User: The target is a Transport-associated OB type 2 domain-containing protein from an unclassified Mesorhizobium.

Target sequence: MISAGAIVTVIGVPEDLKDDLPGDEMRTKELFLGCVGRKFEVVSVTNNSGTHLLELEVGEVFGEPAYMHSIWIEERYVSAVNPPAHEA

Starting nanobody, numbered sequentially: EVQLVESGGGLVQPGGSLTLSCAASGFTVSDYTMAWYRQAPGKKRELVAGIDGGGITTYMDSVKGRFTISRDNAKNSVYLQMNSLRAEDTAVYYCAAIVFVTGGAATYWGQGTLVTVSS

Backbone model:
């Protein structure tokens, strides 16, 4: 289980972002896709009915300060950087 | 270009009132969930109030009955009316736009406006 303060790499995006979204004036698809392959510190974690969501500050994807944009992403779309020597 | 600009913060005595404003550009506020968050020194940022595209509002328990979120679609703006202010309401207040996706969300933040409640 990934905790706040951990460093993660984004390895995927939610399914509905793979389809064309009409009127994406917020550039949300670009924001999420721009995170793939990047490392972020986990700001917080919440449990939504058995699904762990991680909050990442990702403003640097658009060349802005990190705090300017946040995403909540499921744990399955990230990988921990340098996982423990024995995995549980 | 998406931009959120908060205004209306200031110094106010306990029991007083302030109205915060959030002027949005680059998107239509009624198409998204808009929210006010606040962050006091040494504390996590917390949701204060939200309003969805259909006009349904939510509030954190400690502000219910004192704060009112509203939206003016013609001005593409969101407001937070704050009444009966208390010292614990002192914080930087942030306007946010929230885009929900399957299994997640993106939040787009303003730069914040400081509210200080002090004698």
């Amino acid at each position: 289980m990934i905790s706040a303060g951990a460093i993660v790499t984004v390895i995927g995006v939610p399914e509905d972002l793979k389809d064309d979204l009409p009127g994406d004036e917020m550039r949300t698809k670009e924001l999420f896709l721009g995170c793939v392959g990047r490392k972020f510190e986990v700001v917080s974690v919440t449990n939504n009915s058995g699904t762990h969501l991680l909050e990442l500050e990702v403003g640097e994807v658009f060349g802005e300060p990190a705090y300017m944009h946040s995403i909540w992403i499921e744990e399955r779309y990230v990988s921990a950087v340098n996982p423990p020597a024995h995995e549980a | 270009e998406v931009q959120l600009v908060e205004s209306g913060g200031g110094l106010v005595q306990p029991g007083g009132s302030l109205t915060l404003s959030c002027a949005a550009s680059g998107f239509t506020v009624s198409d998204y969930t808009m929210a006010w968050y606040r962050q006091a020194p040494g504390k996590k940022r917390e949701l204060v109030a939200g309003i969805d595209g259909g006009g349904i509002t939510t509030y954190m328990d400690s502000v219910k009955g004192r704060f009112t979120i509203s939206r003016d679609n013609a001005k593409n703006s969101v407001y937070l009316q704050m009444n009966s202010l208390r010292a614990e309401d002192t914080a930087v207040y942030y306007c946010a736009a929230i885009v929900f996706v399957t299994g997640g969300a993106a939040t787009y933040w303003g730069q914040g406006t400081l509210v200080t409640v002090s004698s």

Reply: Every structure and binding outcome discussed here is computed, not measured.

User: What happens with binder Gly53 to Ser and Thr102 to Arg?

Reply: Predicted binding is unchanged, so the starting design remains the current lead. Position 53 in CDR2 has no lasting target contact either way. In CDR3, threonine's hydrogen bond to target Asp16 gives way to a backbone hydrogen bond and packing with that same residue.

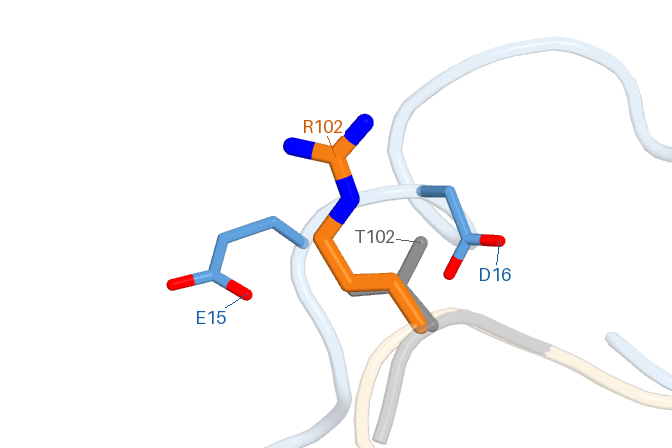
Thr102 to Arg, with the old side chain gray, the new one orange, and target Glu15 and Asp16 blue. These views use one predicted model apiece and draw its polar contacts as dashes; some don't hold up in repeat predictions, and the text doesn't count them.

User: What about Gly103 to Phe with Thr107 to Tyr?

Reply: The modelled interaction gets stronger, and this mutant becomes the current lead. Where glycine only grazed the surface, Phe103 rests against target Thr51 and Glu74. Tyr107 keeps the backbone pairing with target Ser70 and adds packing against Trp72. Binder Val101 loses contact with target Phe32, but the added aromatic surface, from either swap or both, plausibly outweighs that.

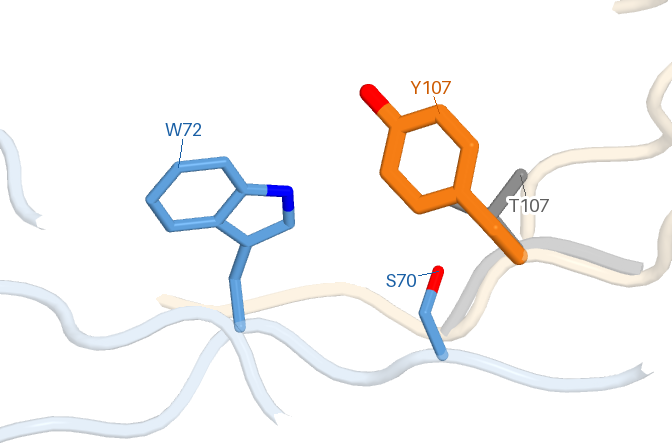
Thr107 to Tyr beside target Ser70 and Trp72.

User: And Phe103 to Leu with Tyr107 to Asn?

Reply: This mutant comes out behind in the prediction. Leu103 holds target Glu74 but loses Thr51, while Asn107 still meets Ser70 and Trp72. Smaller side chains may cover these strands less well, although binder Arg45 gains a salt bridge to target Glu57 and a hydrogen bond to Tyr67's backbone.

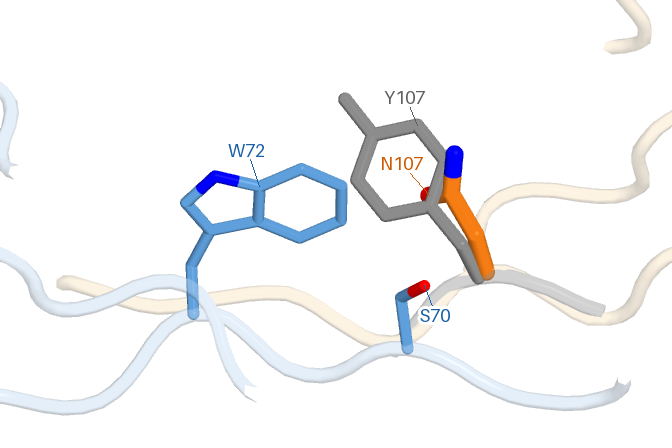
Tyr107 to Asn, with target Ser70 and Trp72.

User: How do Ala106 to Thr and Tyr108 to Asn fare?

Reply: Predicted binding is weaker. Tyr108 lay against target Met26, Leu31 and His69, hydrogen bonding to Thr28 and the Met26 backbone; asparagine manages only Met26 packing and a bond to His69. Thr106 presses on target Leu31, Phe32 and Ile71, which alanine merely brushed, while binder Val101 loses target Leu17. Either swap could be responsible.

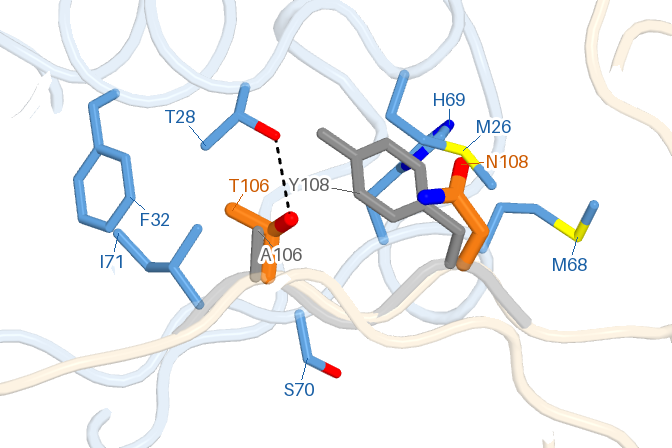
Tyr108 to Asn and Ala106 to Thr near target Met26, Phe32, His69 and Ile71.

User: What do Asp31 to Asn and Val101 to Leu do?

Reply: They are predicted to improve binding, and both enter the current lead. Asn31 in CDR1 removes a negative charge beside target Glu25. The longer Leu101 keeps target Pro14 and Leu17 and also reaches Asp16 and Phe32. Less repulsion and fuller hydrophobic packing could both contribute.

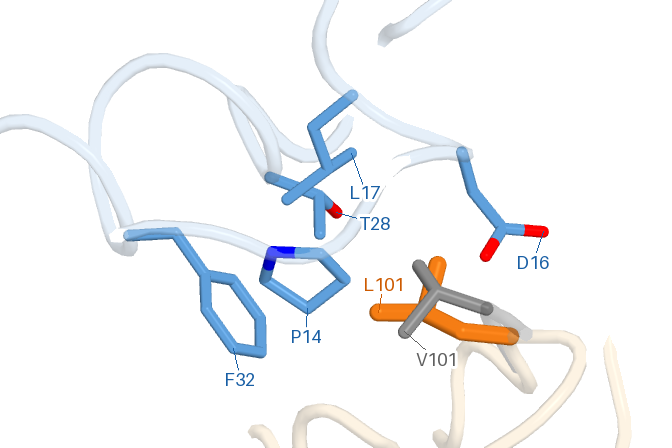
Val101 to Leu among target Pro14, Asp16, Leu17 and Phe32.

User: What about Phe103 to Gly with Ala105 to Tyr?

Reply: Predicted binding is greatly reduced. Gly103 exchanges packing on target Glu74 for a backbone hydrogen bond. Tyr105 keeps its backbone pairing with target Trp72 and adds packing there and on Leu53, while binder Ala106 gains target Phe32. Losing the ring may matter, but these contacts do not explain so large a drop.

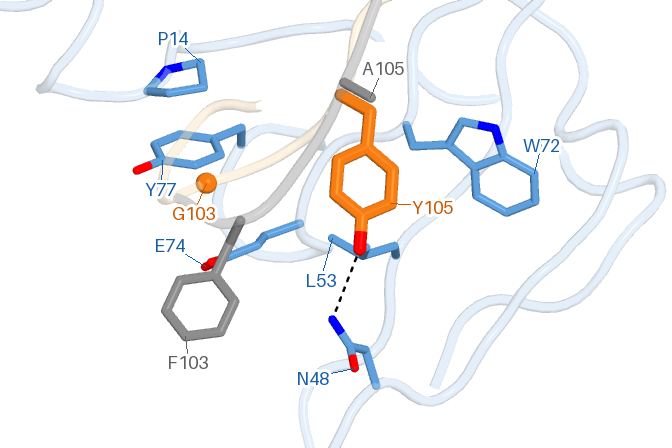
Ala105 to Tyr and Phe103 to Gly near target Leu53, Trp72 and Glu74.

User: Suppose Phe103 to Gly comes with Tyr107 to Ile instead?

Reply: The modelled interaction gets weaker. Position 103 stops packing against target Glu74 and position 107 against Trp72, though the backbone bond to Ser70 survives. Binder Leu101 also loses target Pro14. Reduced coverage is a likely cause.

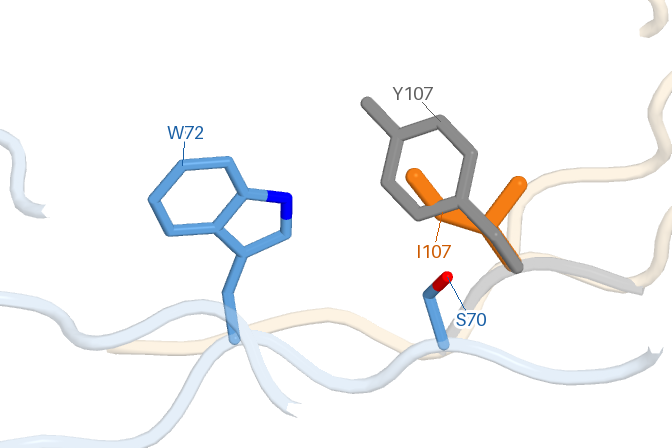
Tyr107 to Ile beside target Ser70 and Trp72.

User: And Thr102 to Arg with Tyr107 to His?

Reply: This pair is predicted to impair binding. Arg102 abandons the hydrogen bonds to target Asp16 for a salt bridge with Glu74. His107 leaves target Ser70 and Trp72 for Met26, Thr28 and His69. The new contacts apparently cannot replace the old ones, which include backbone pairing along a target strand.

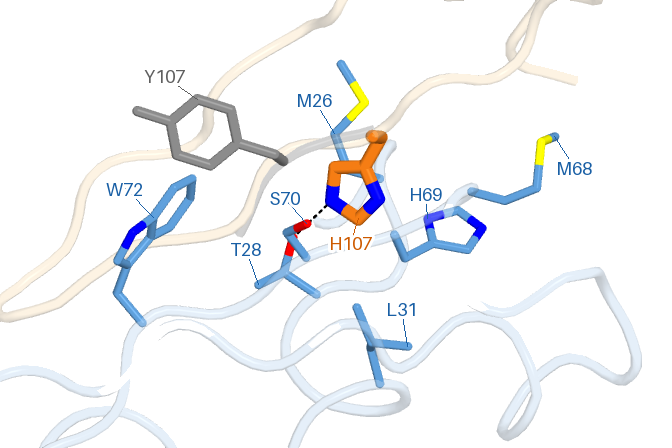
Tyr107 to His, with target Met26, Thr28, His69, Ser70 and Trp72.

User: What happens with Phe27 to Tyr and Phe103 to Leu?

Reply: The prediction is about level, and neither swap is kept. Both rings at CDR1 position 27 lie against target Glu25 and Met26. Leu103 retains target Glu74 and adds Thr51, suggesting that leucine can serve here and that Asn107 was the likelier liability earlier.

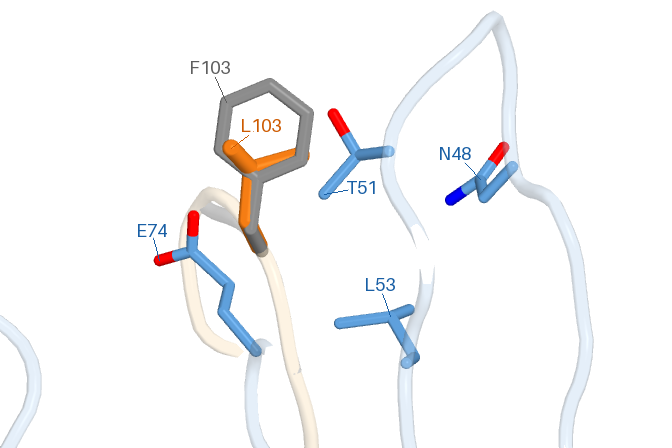
Phe103 to Leu near target Thr51 and Glu74.

User: How about Asn31 to Tyr with Ala106 to Leu?

Reply: Predicted binding is reduced. Position 31 only skims target Glu25 either way. Unlike alanine, Leu106 sits firmly against target Thr28 and Leu31, but binder Tyr108 loses its contacts with those very residues. The larger side chain may be crowding its neighbour.

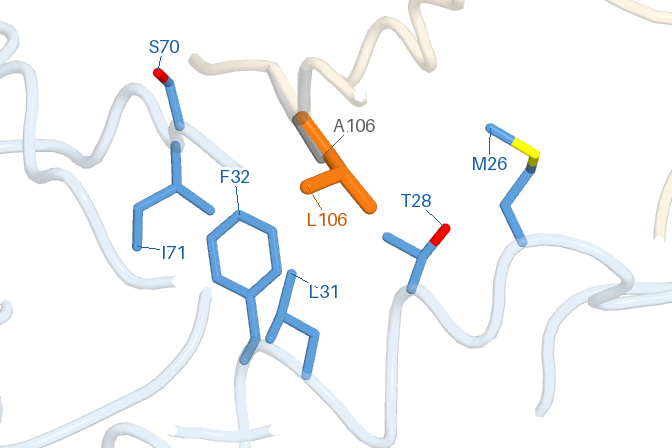
Ala106 to Leu among target Thr28, Leu31 and Phe32.

User: What does Leu101 to Thr do alone?

Reply: It comes out behind in the prediction. Leucine fits against target Pro14, Asp16, Leu17 and Phe32, whereas threonine scarcely reaches the last three. This largely hydrophobic patch seems poorly served by a short, polar side chain.

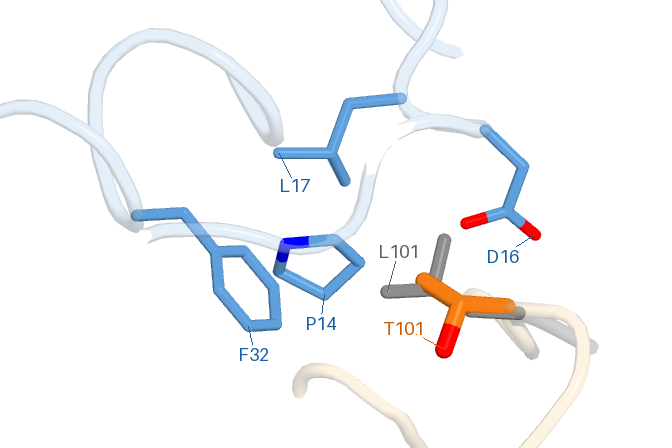
Leu101 to Thr, with target Pro14, Asp16, Leu17 and Phe32.

User: And Tyr108 to Leu?

Reply: Predicted binding is stronger, making this mutant the current lead. Leucine keeps only the packing on target Met26, giving up tyrosine's hydrogen bonds and its contacts with Leu31 and His69. Binder Trp109 loses target His69 too. However, binder Tyr32 gains hydrogen bonds to target Asp24 and the Glu25 backbone, and binder Gln111 meets target Tyr67. The smaller residue may let the surrounding interface settle better.

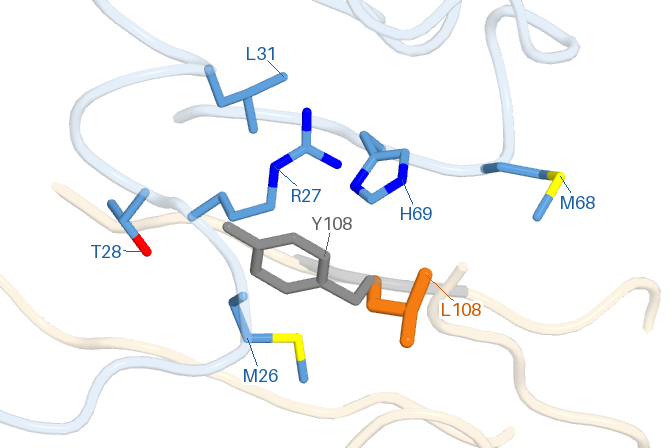
Tyr108 to Leu near target Met26, Thr28, Leu31 and His69.

User: What about Thr28 to Phe with Leu101 to Phe?

Reply: Together they weaken the modelled interaction. Phe28 loses threonine's hydrogen bonds to target Glu25. Phe101 keeps target Leu17 and Phe32 but trades Pro14 and Asp16 for Thr28. Binder Asn31 and Tyr32 also lose bonds to target Glu25 and Asp24, respectively, so a loosened CDR1 may contribute.

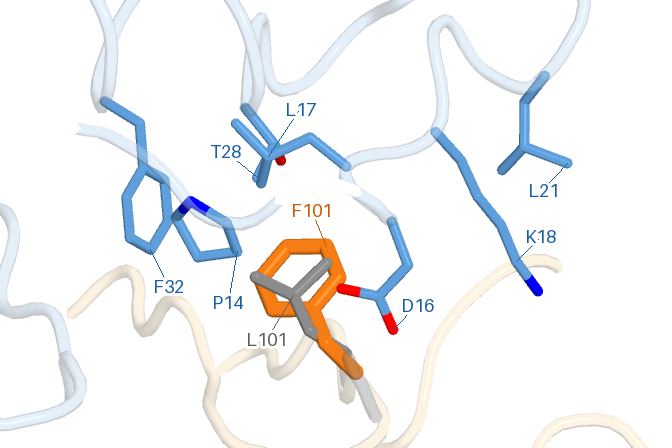
Leu101 to Phe among target Pro14, Asp16, Leu17, Thr28 and Phe32.

User: How do Tyr107 to Ile and Leu108 to Tyr fare?

Reply: They are predicted to impair binding. Ile107 loses target Trp72. Tyr108 recovers its former contacts, but the gains at binder Tyr32 and Gln111 disappear. This supports the idea that tyrosine at 108 makes its contacts at the expense of others.

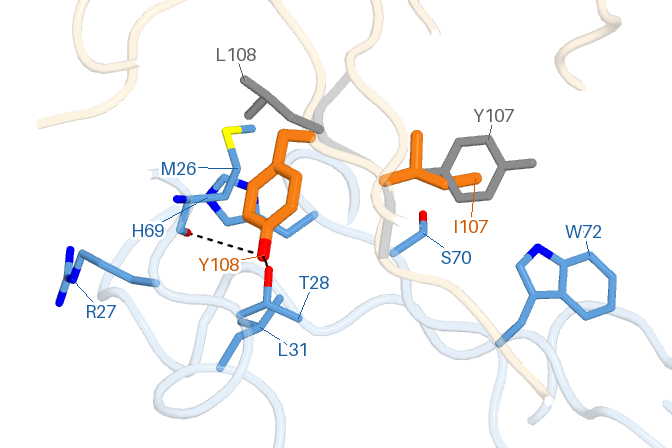
Leu108 to Tyr and Tyr107 to Ile, with target Met26, His69, Ser70 and Trp72.

User: What happens with Asn31 to Lys?

Reply: Predicted binding is unchanged, so asparagine stays. In the current lead it hydrogen bonds to target Glu25; lysine instead lies against Glu25 and bonds to the Gly23 backbone. A positive charge brings no evident advantage, even beside this acidic loop.

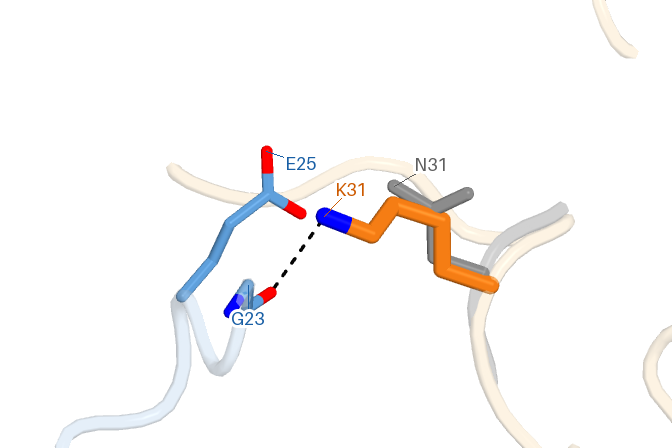
Asn31 to Lys beside target Gly23 and Glu25.

User: And Tyr107 to Ile by itself?

Reply: It comes out about even in the prediction, and tyrosine stays. Packing on target Trp72 goes, while the backbone bond to Ser70 remains. The ring therefore seems dispensable here, which points to Gly103 and Tyr108 as the likelier costs in the earlier Ile107 mutants.

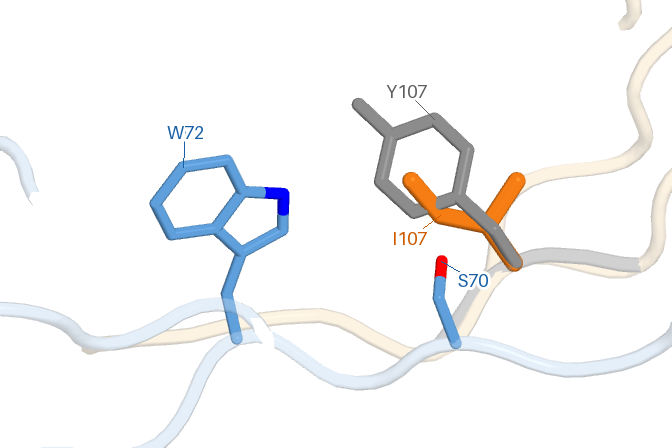
Tyr107 to Ile, with target Ser70 and Trp72.

User: What does Tyr32 to Trp do?

Reply: The modelled interaction gets weaker. Tryptophan still rests on target Glu25 and Met26 and bonds to Glu25, but the hydrogen bonds to Asp24 and the Glu25 backbone vanish. Its larger ring probably cannot reproduce the geometry of tyrosine's hydroxyl.

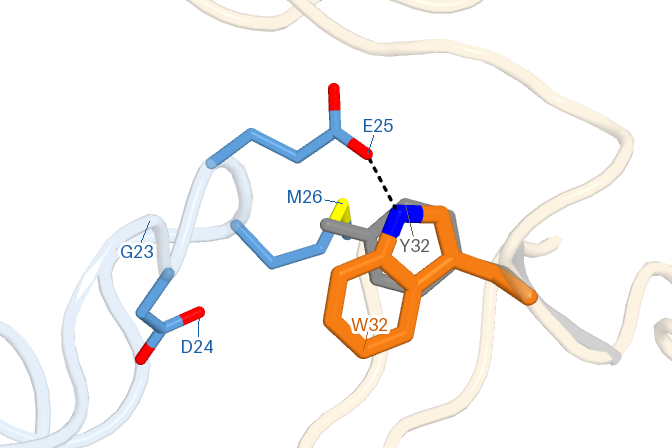
Tyr32 to Trp near target Asp24, Glu25 and Met26.

User: And Thr28 to Tyr with Tyr32 to Ser?

Reply: This mutant falls far behind in the prediction. Both positions lose their hold on the target's acidic loop, and the nanobody shifts. Binder Asn31, Leu101 and Leu108 also lose target Glu25, Leu17 and Met26, respectively. Together, the original CDR1 residues appear to anchor the pose.

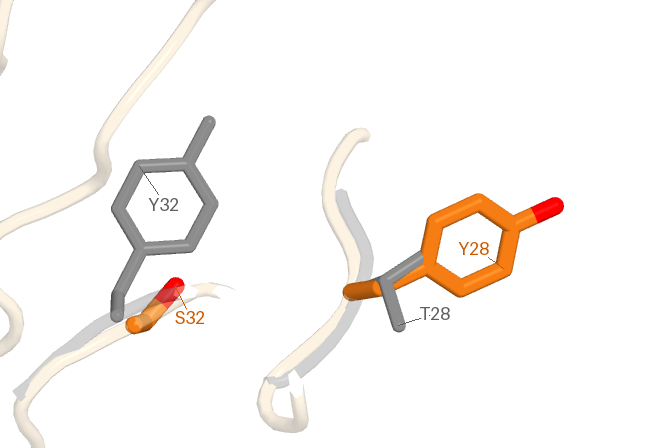
Tyr32 to Ser and Thr28 to Tyr, with the old binder overlaid on the new pose.

User: Which design is best overall?

Reply: It is the current lead, carrying Asp31 to Asn, Val101 to Leu, Gly103 to Phe, Thr107 to Tyr and Tyr108 to Leu. Its predicted binding is far stronger than the starting design's, and its interface is modelled with confidence.

Final sequence: EVQLVESGGGLVQPGGSLTLSCAASGFTVSNYTMAWYRQAPGKKRELVAGIDGGGITTYMDSVKGRFTISRDNAKNSVYLQMNSLRAEDTAVYYCAAIVFLTFGAAYLWGQGTLVTVSS

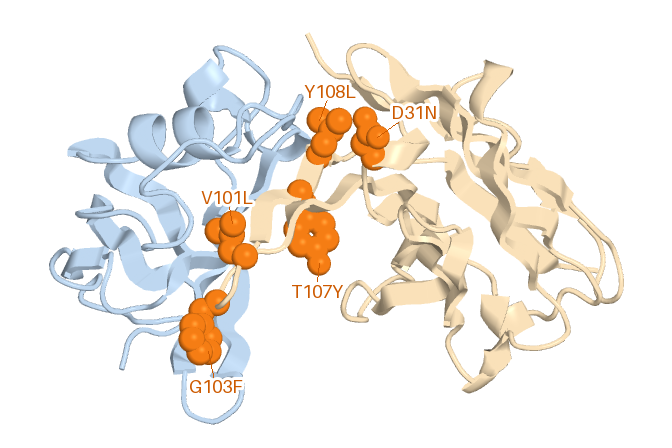
The final complex, with the target pale blue, the binder pale orange and the changed side chains as orange spheres.

User: What does this target want from a binder?

Reply: The predictions favor a CDR1 that grips the target's loop from Asp24 to Met26, with Thr28 and Tyr32 supplying hydrogen bonds, an aromatic ring at 27, and asparagine or lysine at 31.

In CDR3, they favor leucine at 101 for the target's Pro14, Leu17 and Phe32 patch, Thr102 bonding to target Asp16, phenylalanine or leucine at 103, and leucine at 108 against target Met26. Binder positions 105, 107 and 109 pair their backbones with target Trp72, Ser70 and Met68, and either tyrosine or isoleucine serves at 107.

The predictions argue against threonine at binder position 101, tryptophan at 32 and tyrosine at 108. Less certainly, because the evidence comes from paired swaps, they disfavor a negative charge at 31, glycine at 103, asparagine or histidine at 107, and extra bulk at 28, 101, 105 or 106.